# Fitting a minibinder to two helices of a bacterial isomerase

The surface this binder covered was built from two helices and a short loop, with a nonpolar patch bordered by acidic side chains. It belonged to 5-carboxymethyl-2-hydroxymuconate isomerase from an Actinomycetes bacterium, and the binder was a helical miniprotein of 65 residues. All the structures and binding outcomes here came from computation, and none was measured.

Target sequence: MPHLTLEYTTNLVDFDVASALRRINQTVIDSGLFDEGDVKSRAVPLKEFLVGIKSEGRTFLHLTVAMSARGQGPESDMAKALGEVLVEALGSRRSYCTQACVEIVHVNTSTYVKRVLDRANV

Starting binder sequence: MLSKKEEVEEARKKVQEFEKLFKEKKYKEALEVVKEFFEKFPNSKLGFYKFSMERYHKEVLKEMQ

The two are predicted to dock like this:
């Protein structure tokens, strides 16, 4: 852990998802709160989505950061920094109104398991 | 000019210096570390540490009232 999920609406034009994930991970790594190799992010395209009750001209990103509790201060700092990363990743070429949202959620470490399996020797 | 990695490391060291001074209740010295940080790292590319130091600035001023 941490585990990051970037949900994005598929009507985002020219959104470079791979670059966004790299910048997200770099921001988390730069915080010094986690080991580089533990930072795992994924993107989920949303083909079916709705913002309010209108189907046209609206888009959103939602970044969920699942991490062990670090206190409200550092968690707020992280959420704000990642919010800036999402804005930068969207750039200035936007066809629709876009909402970029970041949420920190806590992982219960007593019920979290990580197993590391090295490359098999042959 | 410092690389991005070197700049991040220097920013981290400044934040750690603040944390130590604040814990020791050396608030005047801690406030100087905040000022030095924003002089050295004026842009927003150090997002996490920028927001940490903004929060710490408010905290140290509160303690000095």
């Amino acid at each position: 852990m941490p585990h990051l999920t970037l949900e994005y609406t598929t009507n985002l034009v020219d959104f470079d998802v791979a670059s966004a994930l790299r910048r997200i991970n770099q921001t988390v790594i730069d915080s010094g709160l986690f080991d580089e190799g533990d930072v795992k992010s994924r993107a989920v395209p949303l083909k079916e989505f709705l913002v309010g009750i209108k189907s046209e001209g609206r888009t959103f990103l939602h970044l969920t950061v699942a991490m062990s509790a670090r206190g409200q201060g550092p968690e707020s700092d992280m959420a704000k920094a990642l919010g800036e990363v999402l804005v930068e990743a969207l750039g200035s070429r936007r066809s629709y109104c876009t909402q970029a949202c970041v949420e920190i959620v806590h992982v219960n470490t007593s019920t979290y398991v990580k197993r590391v399996l090295d490359r098999a020797n042959v | 000019m410092l690389s991005k990695k070197e700049e991040v490391e220097e920013a981290r060291k400044k934040v750690q210096e603040f944390e130590k001074l604040f814990k020791e209740k050396k608030y005047k010295e801690a406030l100087e570390v905040v000022k030095e940080f924003f002089e050295k790292f004026p842009n927003s590319k150090l997002g996490f540490y920028k927001f940490s130091m903004e929060r710490y600035h408010k905290e140290v001023l509160k303690e000095m009232q």

On the target, one helix carried D30 and S31 and led into a loop containing L33. The other ran from G73 through D77, M78 and A81 to V85. The binder laid its third helix across this surface, while its first helix reached toward D30. A script chose the changes, and each trial was made on, and compared with, the best design so far, called the template.

## The third helix over D77 and M78

Trial 1 made the change S52M, and the prediction was a much worse binder. The binder's S52 had formed a hydrogen bond with the target's D77, whereas the methionine variant could not be placed on the target with any confidence. Serine holds a hydroxyl close to the backbone, well suited to a nearby carboxylate. Methionine is longer and lacks that donor, so the lost bond, crowding or both may have been responsible.

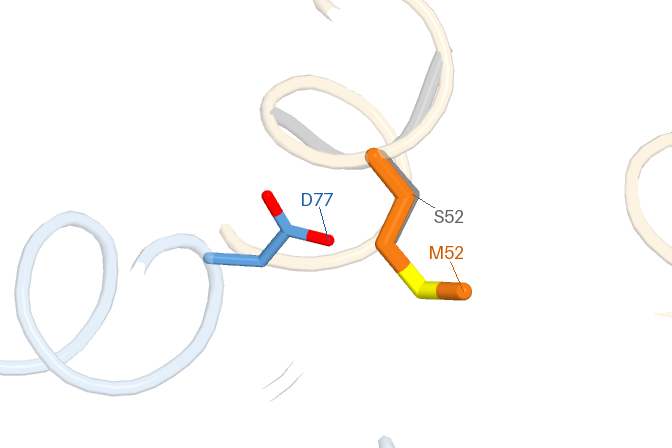
S52M near the target's D77, with the variant laid onto the earlier design's pose, the old side chain in gray, the new one in orange and target residues in blue. Here and below, any dashes link polar atoms that lie close in one sampled model; the discussion ignores those that don't recur across predictions.

Trial 2, F48I, was predicted to leave a poorer binder than the template. The binder's F48 had rested against the target's S31, L33, P74, D77 and M78, bridging the two helices. Isoleucine reached the same residues and added a backbone-to-backbone hydrogen bond with S31, but the binder sat in a different pose. A branched side chain may have been unable to fill the space of a flat ring without that rearrangement. The starting design remained the template.

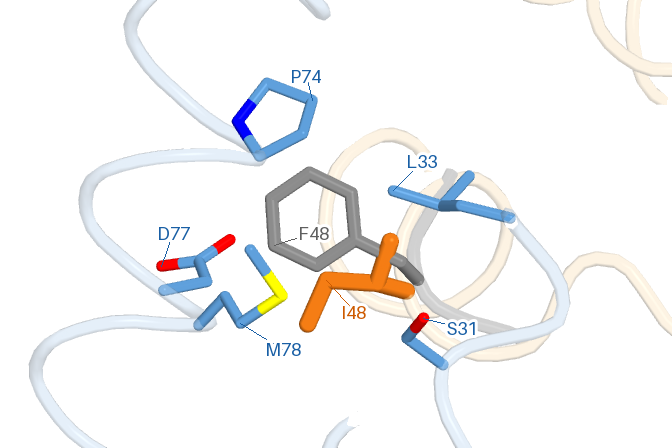
F48I among the target's S31, L33, P74, D77 and M78, with the old binder laid onto the new pose.

## The first helix beside Q26 and D30

In trial 3, K4Y produced tighter predicted binding. The lysine, near the start of the binder's first helix, had only grazed the target's D30. Tyrosine lay against both Q26 and D30 and formed a hydrogen bond with D30. Lysine might seem the natural partner for an aspartate, but a flexible, exposed charge often contributes little. The tyrosine probably did more because it offered a rigid surface as well as a hydrogen-bonding group. K4Y was carried forward into the template.

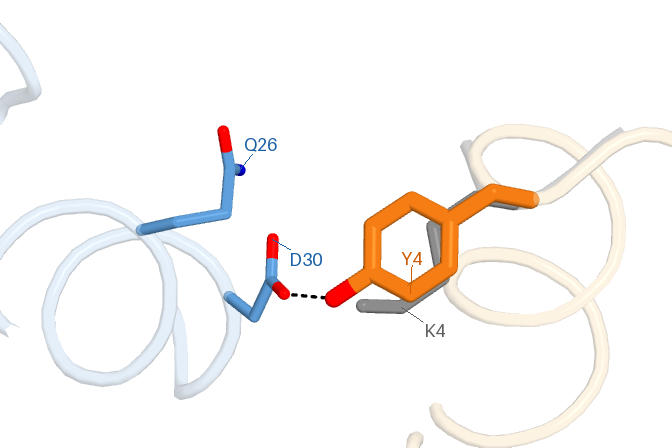
K4Y beside the target's Q26 and D30.

## The third helix, from S31 across to E84

Trial 4 tried F48I on this new template and gave a far weaker predicted hit. Here the binder's F48 had lain against the target's S31, L33, D77 and M78, and isoleucine kept all of these but L33. The effect also spread next door, where the binder's Y49 lost its packing against D30 and S31 and its hydrogen bond to the S31 backbone. This suggested that the ring at position 48 helped to seat its neighbor too.

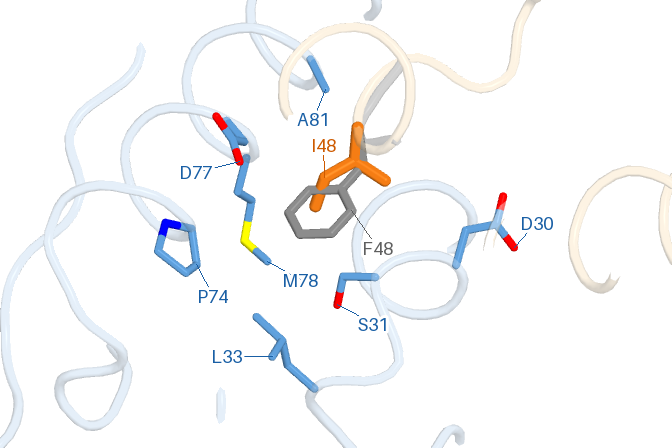
F48I with the target's D30, S31, L33, P74, D77, M78 and A81.

Trial 5, F51D, sent predicted affinity sharply down. The binder's F51 had stretched along the target's D77, K80, A81 and E84, and with aspartate the model found no reliable arrangement of the complex. A ring can cover an alanine and the carbon stems of charged residues while leaving their tips in water. Aspartate offered little such surface and would have brought a negative charge near D77 and E84, which the nearby K80 apparently could not offset.

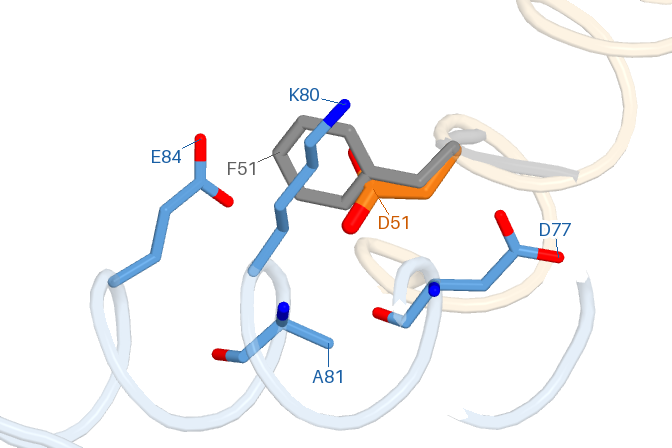
F51D against the target's D77, K80, A81 and E84, with the variant laid onto the earlier design's pose.

Trial 6 was F51I: a worse binder, by prediction. Isoleucine still met the target's D77, K80 and A81, but no longer reached E84 as the phenylalanine had. The salt bridge between the binder's K50 and E84 disappeared as well. Staying nonpolar preserved part of the contact, but the shorter side chain seemed unable to hold the E84 end of the interface together.

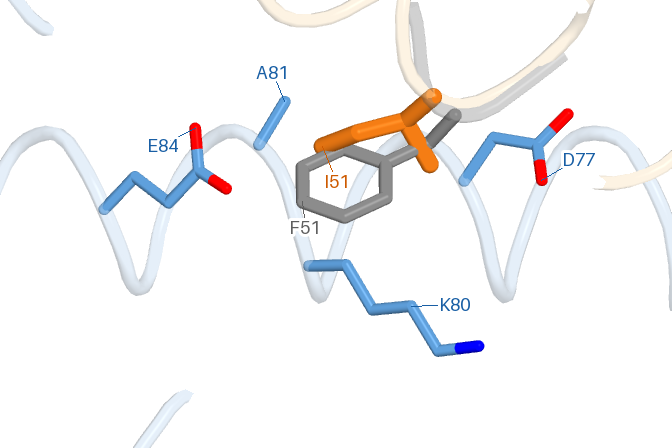
F51I against the target's D77, K80, A81 and E84.

Trial 7 returned to S52M, now with Y4 present, and was predicted to leave a far poorer binder than the template. Once more, a serine bonded to the target's D77 gave way to a variant with no dependable pose. The added contact on the binder's first helix evidently did not compensate.

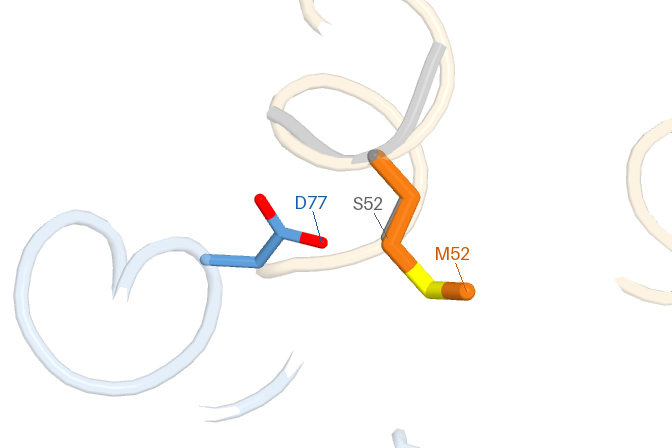
S52M near the target's D77, with the variant laid onto the earlier design's pose.

In trial 8, S52R produced much looser predicted binding. Arginine could in principle have replaced the serine's hydrogen bond with a salt bridge to the target's D77, yet no convincing complex emerged. Its charged group sits at the end of a long chain, which may simply not have fitted where serine did. The binder's R55 had also already paired with D77 in the starting design.

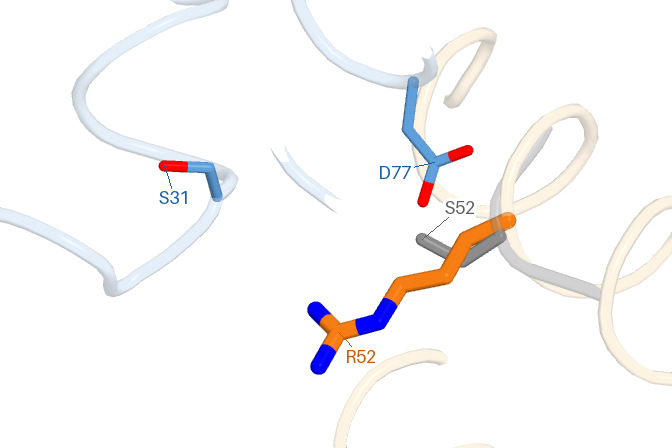
S52R with the target's S31 and D77, the variant laid onto the earlier design's pose.

The binder with F48A, in trial 9, was a far weaker hit than the template in the prediction. Cutting the side chain back to a methyl group removed the ring that had touched the target's S31, L33, D77 and M78, and the binder's placement became uncertain. Together with the isoleucine results, this suggested that the space between the target's helices needed a large side chain of the right shape.

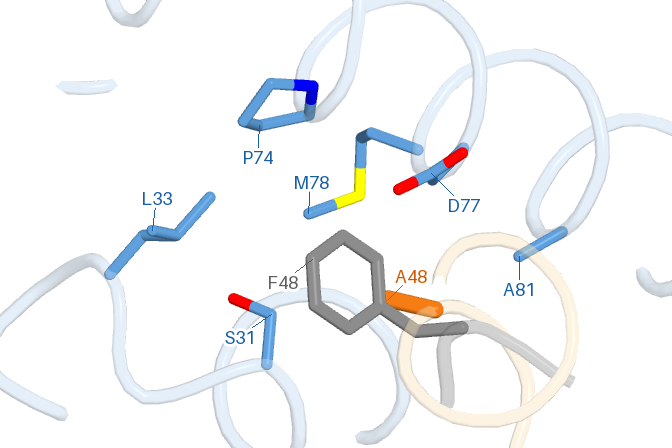
F48A among the target's S31, L33, P74, D77, M78 and A81, with the variant laid onto the earlier design's pose.

With S52I in trial 10, computed affinity fell steeply. Isoleucine had no hydroxyl to continue the serine's bond to the target's D77, and this variant also lacked a trustworthy pose. Methionine, arginine and isoleucine differ in charge and shape, but all are bulkier than serine. The position probably called for a small hydrogen-bond donor, although these trials could not separate size from bonding.

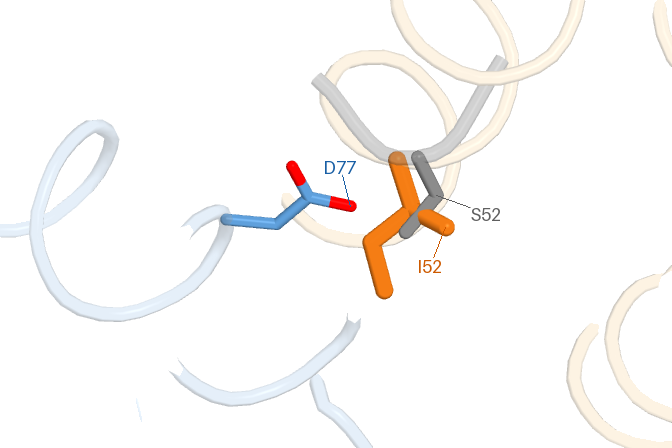
S52I near the target's D77.

Trial 11, F51L, gave a predicted binder that was much worse. Leucine is often a mild substitute for phenylalanine, but here the ring's contacts with the target's D77, K80, A81 and E84 gave way to a complex the model could not settle. Every replacement at this position pointed to a preference for the broad aromatic face. The contacts did not explain why leucine fared worse than isoleucine.

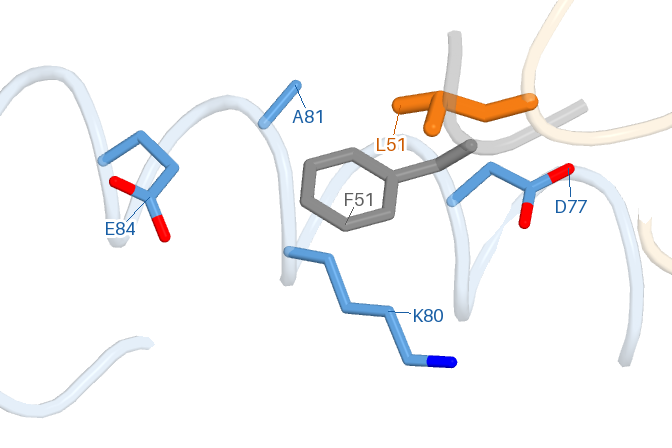
F51L beside the target's D77, K80, A81 and E84.

## Around the rim of the interface

Against the template, R12Y in trial 12 was predicted to leave a far poorer binder. R12, on the binder's first helix, had donated a hydrogen bond to the backbone of the target's D30. The pose shifted with tyrosine, which instead lay against A69, R70 and G71, a different stretch of the target. New packing was therefore no sign of progress in itself, probably because it came at the expense of the original fit.

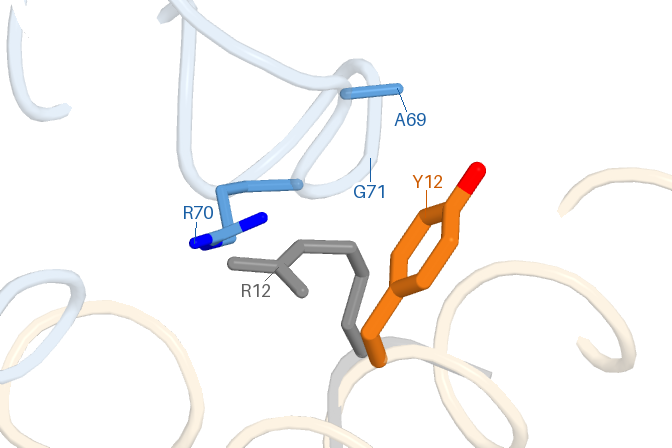
R12Y with the target's A69, R70 and G71, the old binder laid onto the new pose.

In trial 13, G47P produced tighter modelled binding than the template. The glycine, just ahead of F48 in the binder's third helix, had only brushed the target's A81 and E84. Proline settled against A81, a small nonpolar partner for its ring. Proline also restricts the backbone where glycine leaves it flexible, so it may have steadied the segment carrying F48 and Y49. G47P joined K4Y in the template.

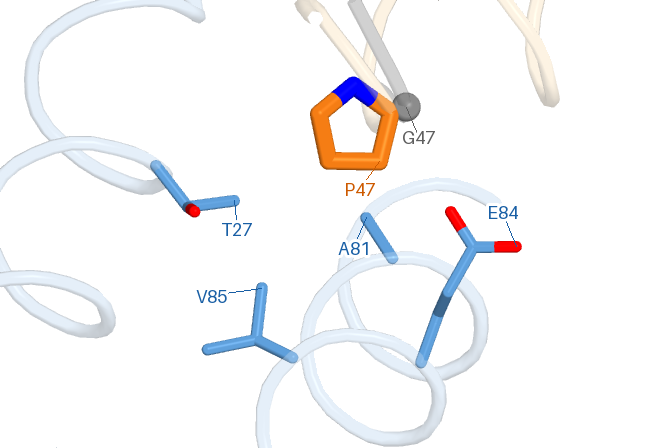
G47P near the target's T27, A81, E84 and V85.

Trial 14 gave the binder V15A and a stronger predicted hit than the template. Neither valine nor alanine at this position in the first helix made any lasting contact with the target. The gain appeared elsewhere, with the binder's R55 now packing against the target's D77. Alanine favors helices more than valine does and might have subtly adjusted the binder's fold, but the contacts did not establish a cause. V15A was kept, making three changes in the template.

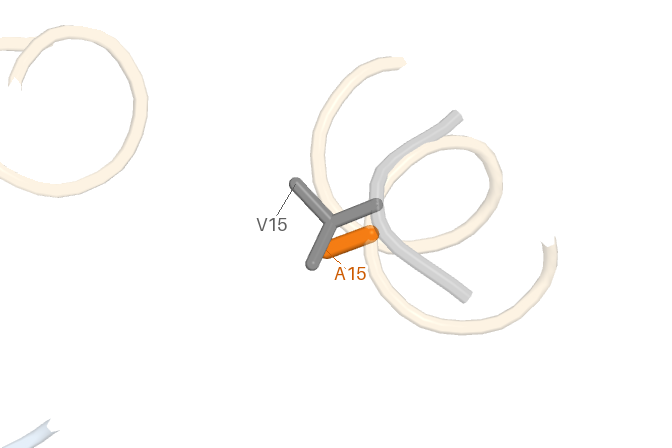
V15A, with no target residue close enough to be drawn.

## The third helix at D30 and S31

Trial 15, Y49E, pushed predicted affinity a long way down. The binder's Y49 had packed against the target's D30 and S31 and formed hydrogen bonds with the backbone of both. Glutamate made only glancing contact with them. Exposed carbonyls at the end of a helix suit a donor such as the tyrosine hydroxyl. A carboxylate cannot fill that role, and it was probably repelled by D30 as well.

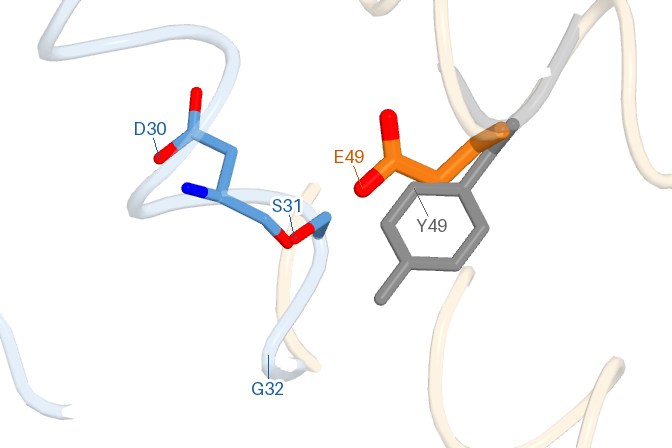
Y49E beside the target's D30, S31 and G32.

Trial 16 put F48I into the template carrying Y4, A15 and P47, and the model predicted a much worse binder. Isoleucine kept the phenylalanine's contacts with the target's S31, D77 and M78 and picked up D30 and A81, but it lost L33. Touching additional residues did not make up for removing the ring. Since isoleucine had also ranked lower in trial 2, where it still reached L33, the overall fit probably mattered more than that contact alone.

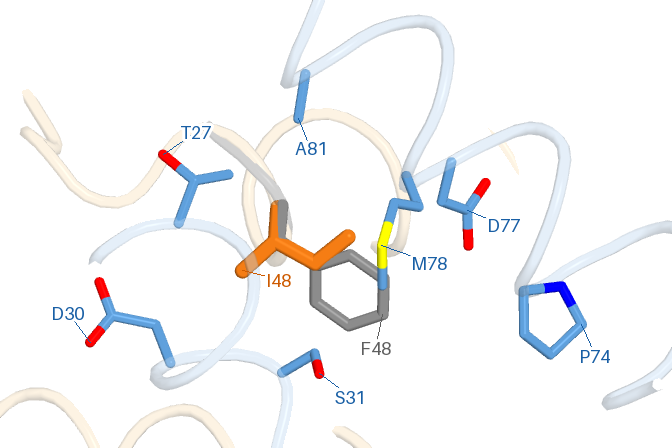
F48I among the target's T27, D30, S31, P74, D77, M78 and A81.

## The design and its target surface

The best design overall was the one from trial 14, combining K4Y, G47P and V15A. It was predicted to bind far better than the starting design, and its interface was modelled with confidence.

Its sequence: MLSYKEEVEEARKKAQEFEKLFKEKKYKEALEVVKEFFEKFPNSKLPFYKFSMERYHKEVLKEMQ

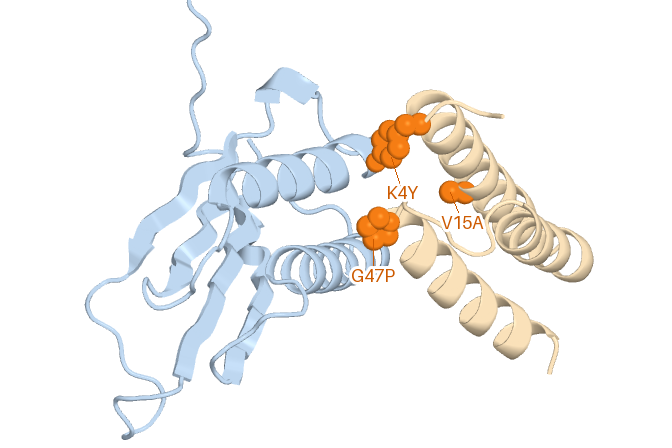
The whole final complex, with the target in pale blue, the binder in pale orange and the side chains that differ from the start as orange spheres.

The predictions favored an interface carried by the binder's third helix. It needed phenylalanine at 48 between the target's S31, L33 and M78, tyrosine at 49 bonding to the backbone of D30 and S31, and phenylalanine at 51 along the helix from D77 to E84. Position 52 did best with a small serine bonded to D77. The binder's K50 and R55 supplied salt bridges to E84 and D77, though neither was varied.

Around that core, the predictions favored tyrosine at binder position 4 against the target's Q26 and D30, proline at 47 against A81, and alanine at 15, away from the target. They also preferred arginine to tyrosine at 12, although its hydrogen bond was not among the final design's contacts. The changes to avoid, by these predictions, were aliphatic substitutes for the rings at 48 and 51, bulky side chains at 52, and acidic residues at 49 or 51, facing a surface that already carried D30, D77 and E84.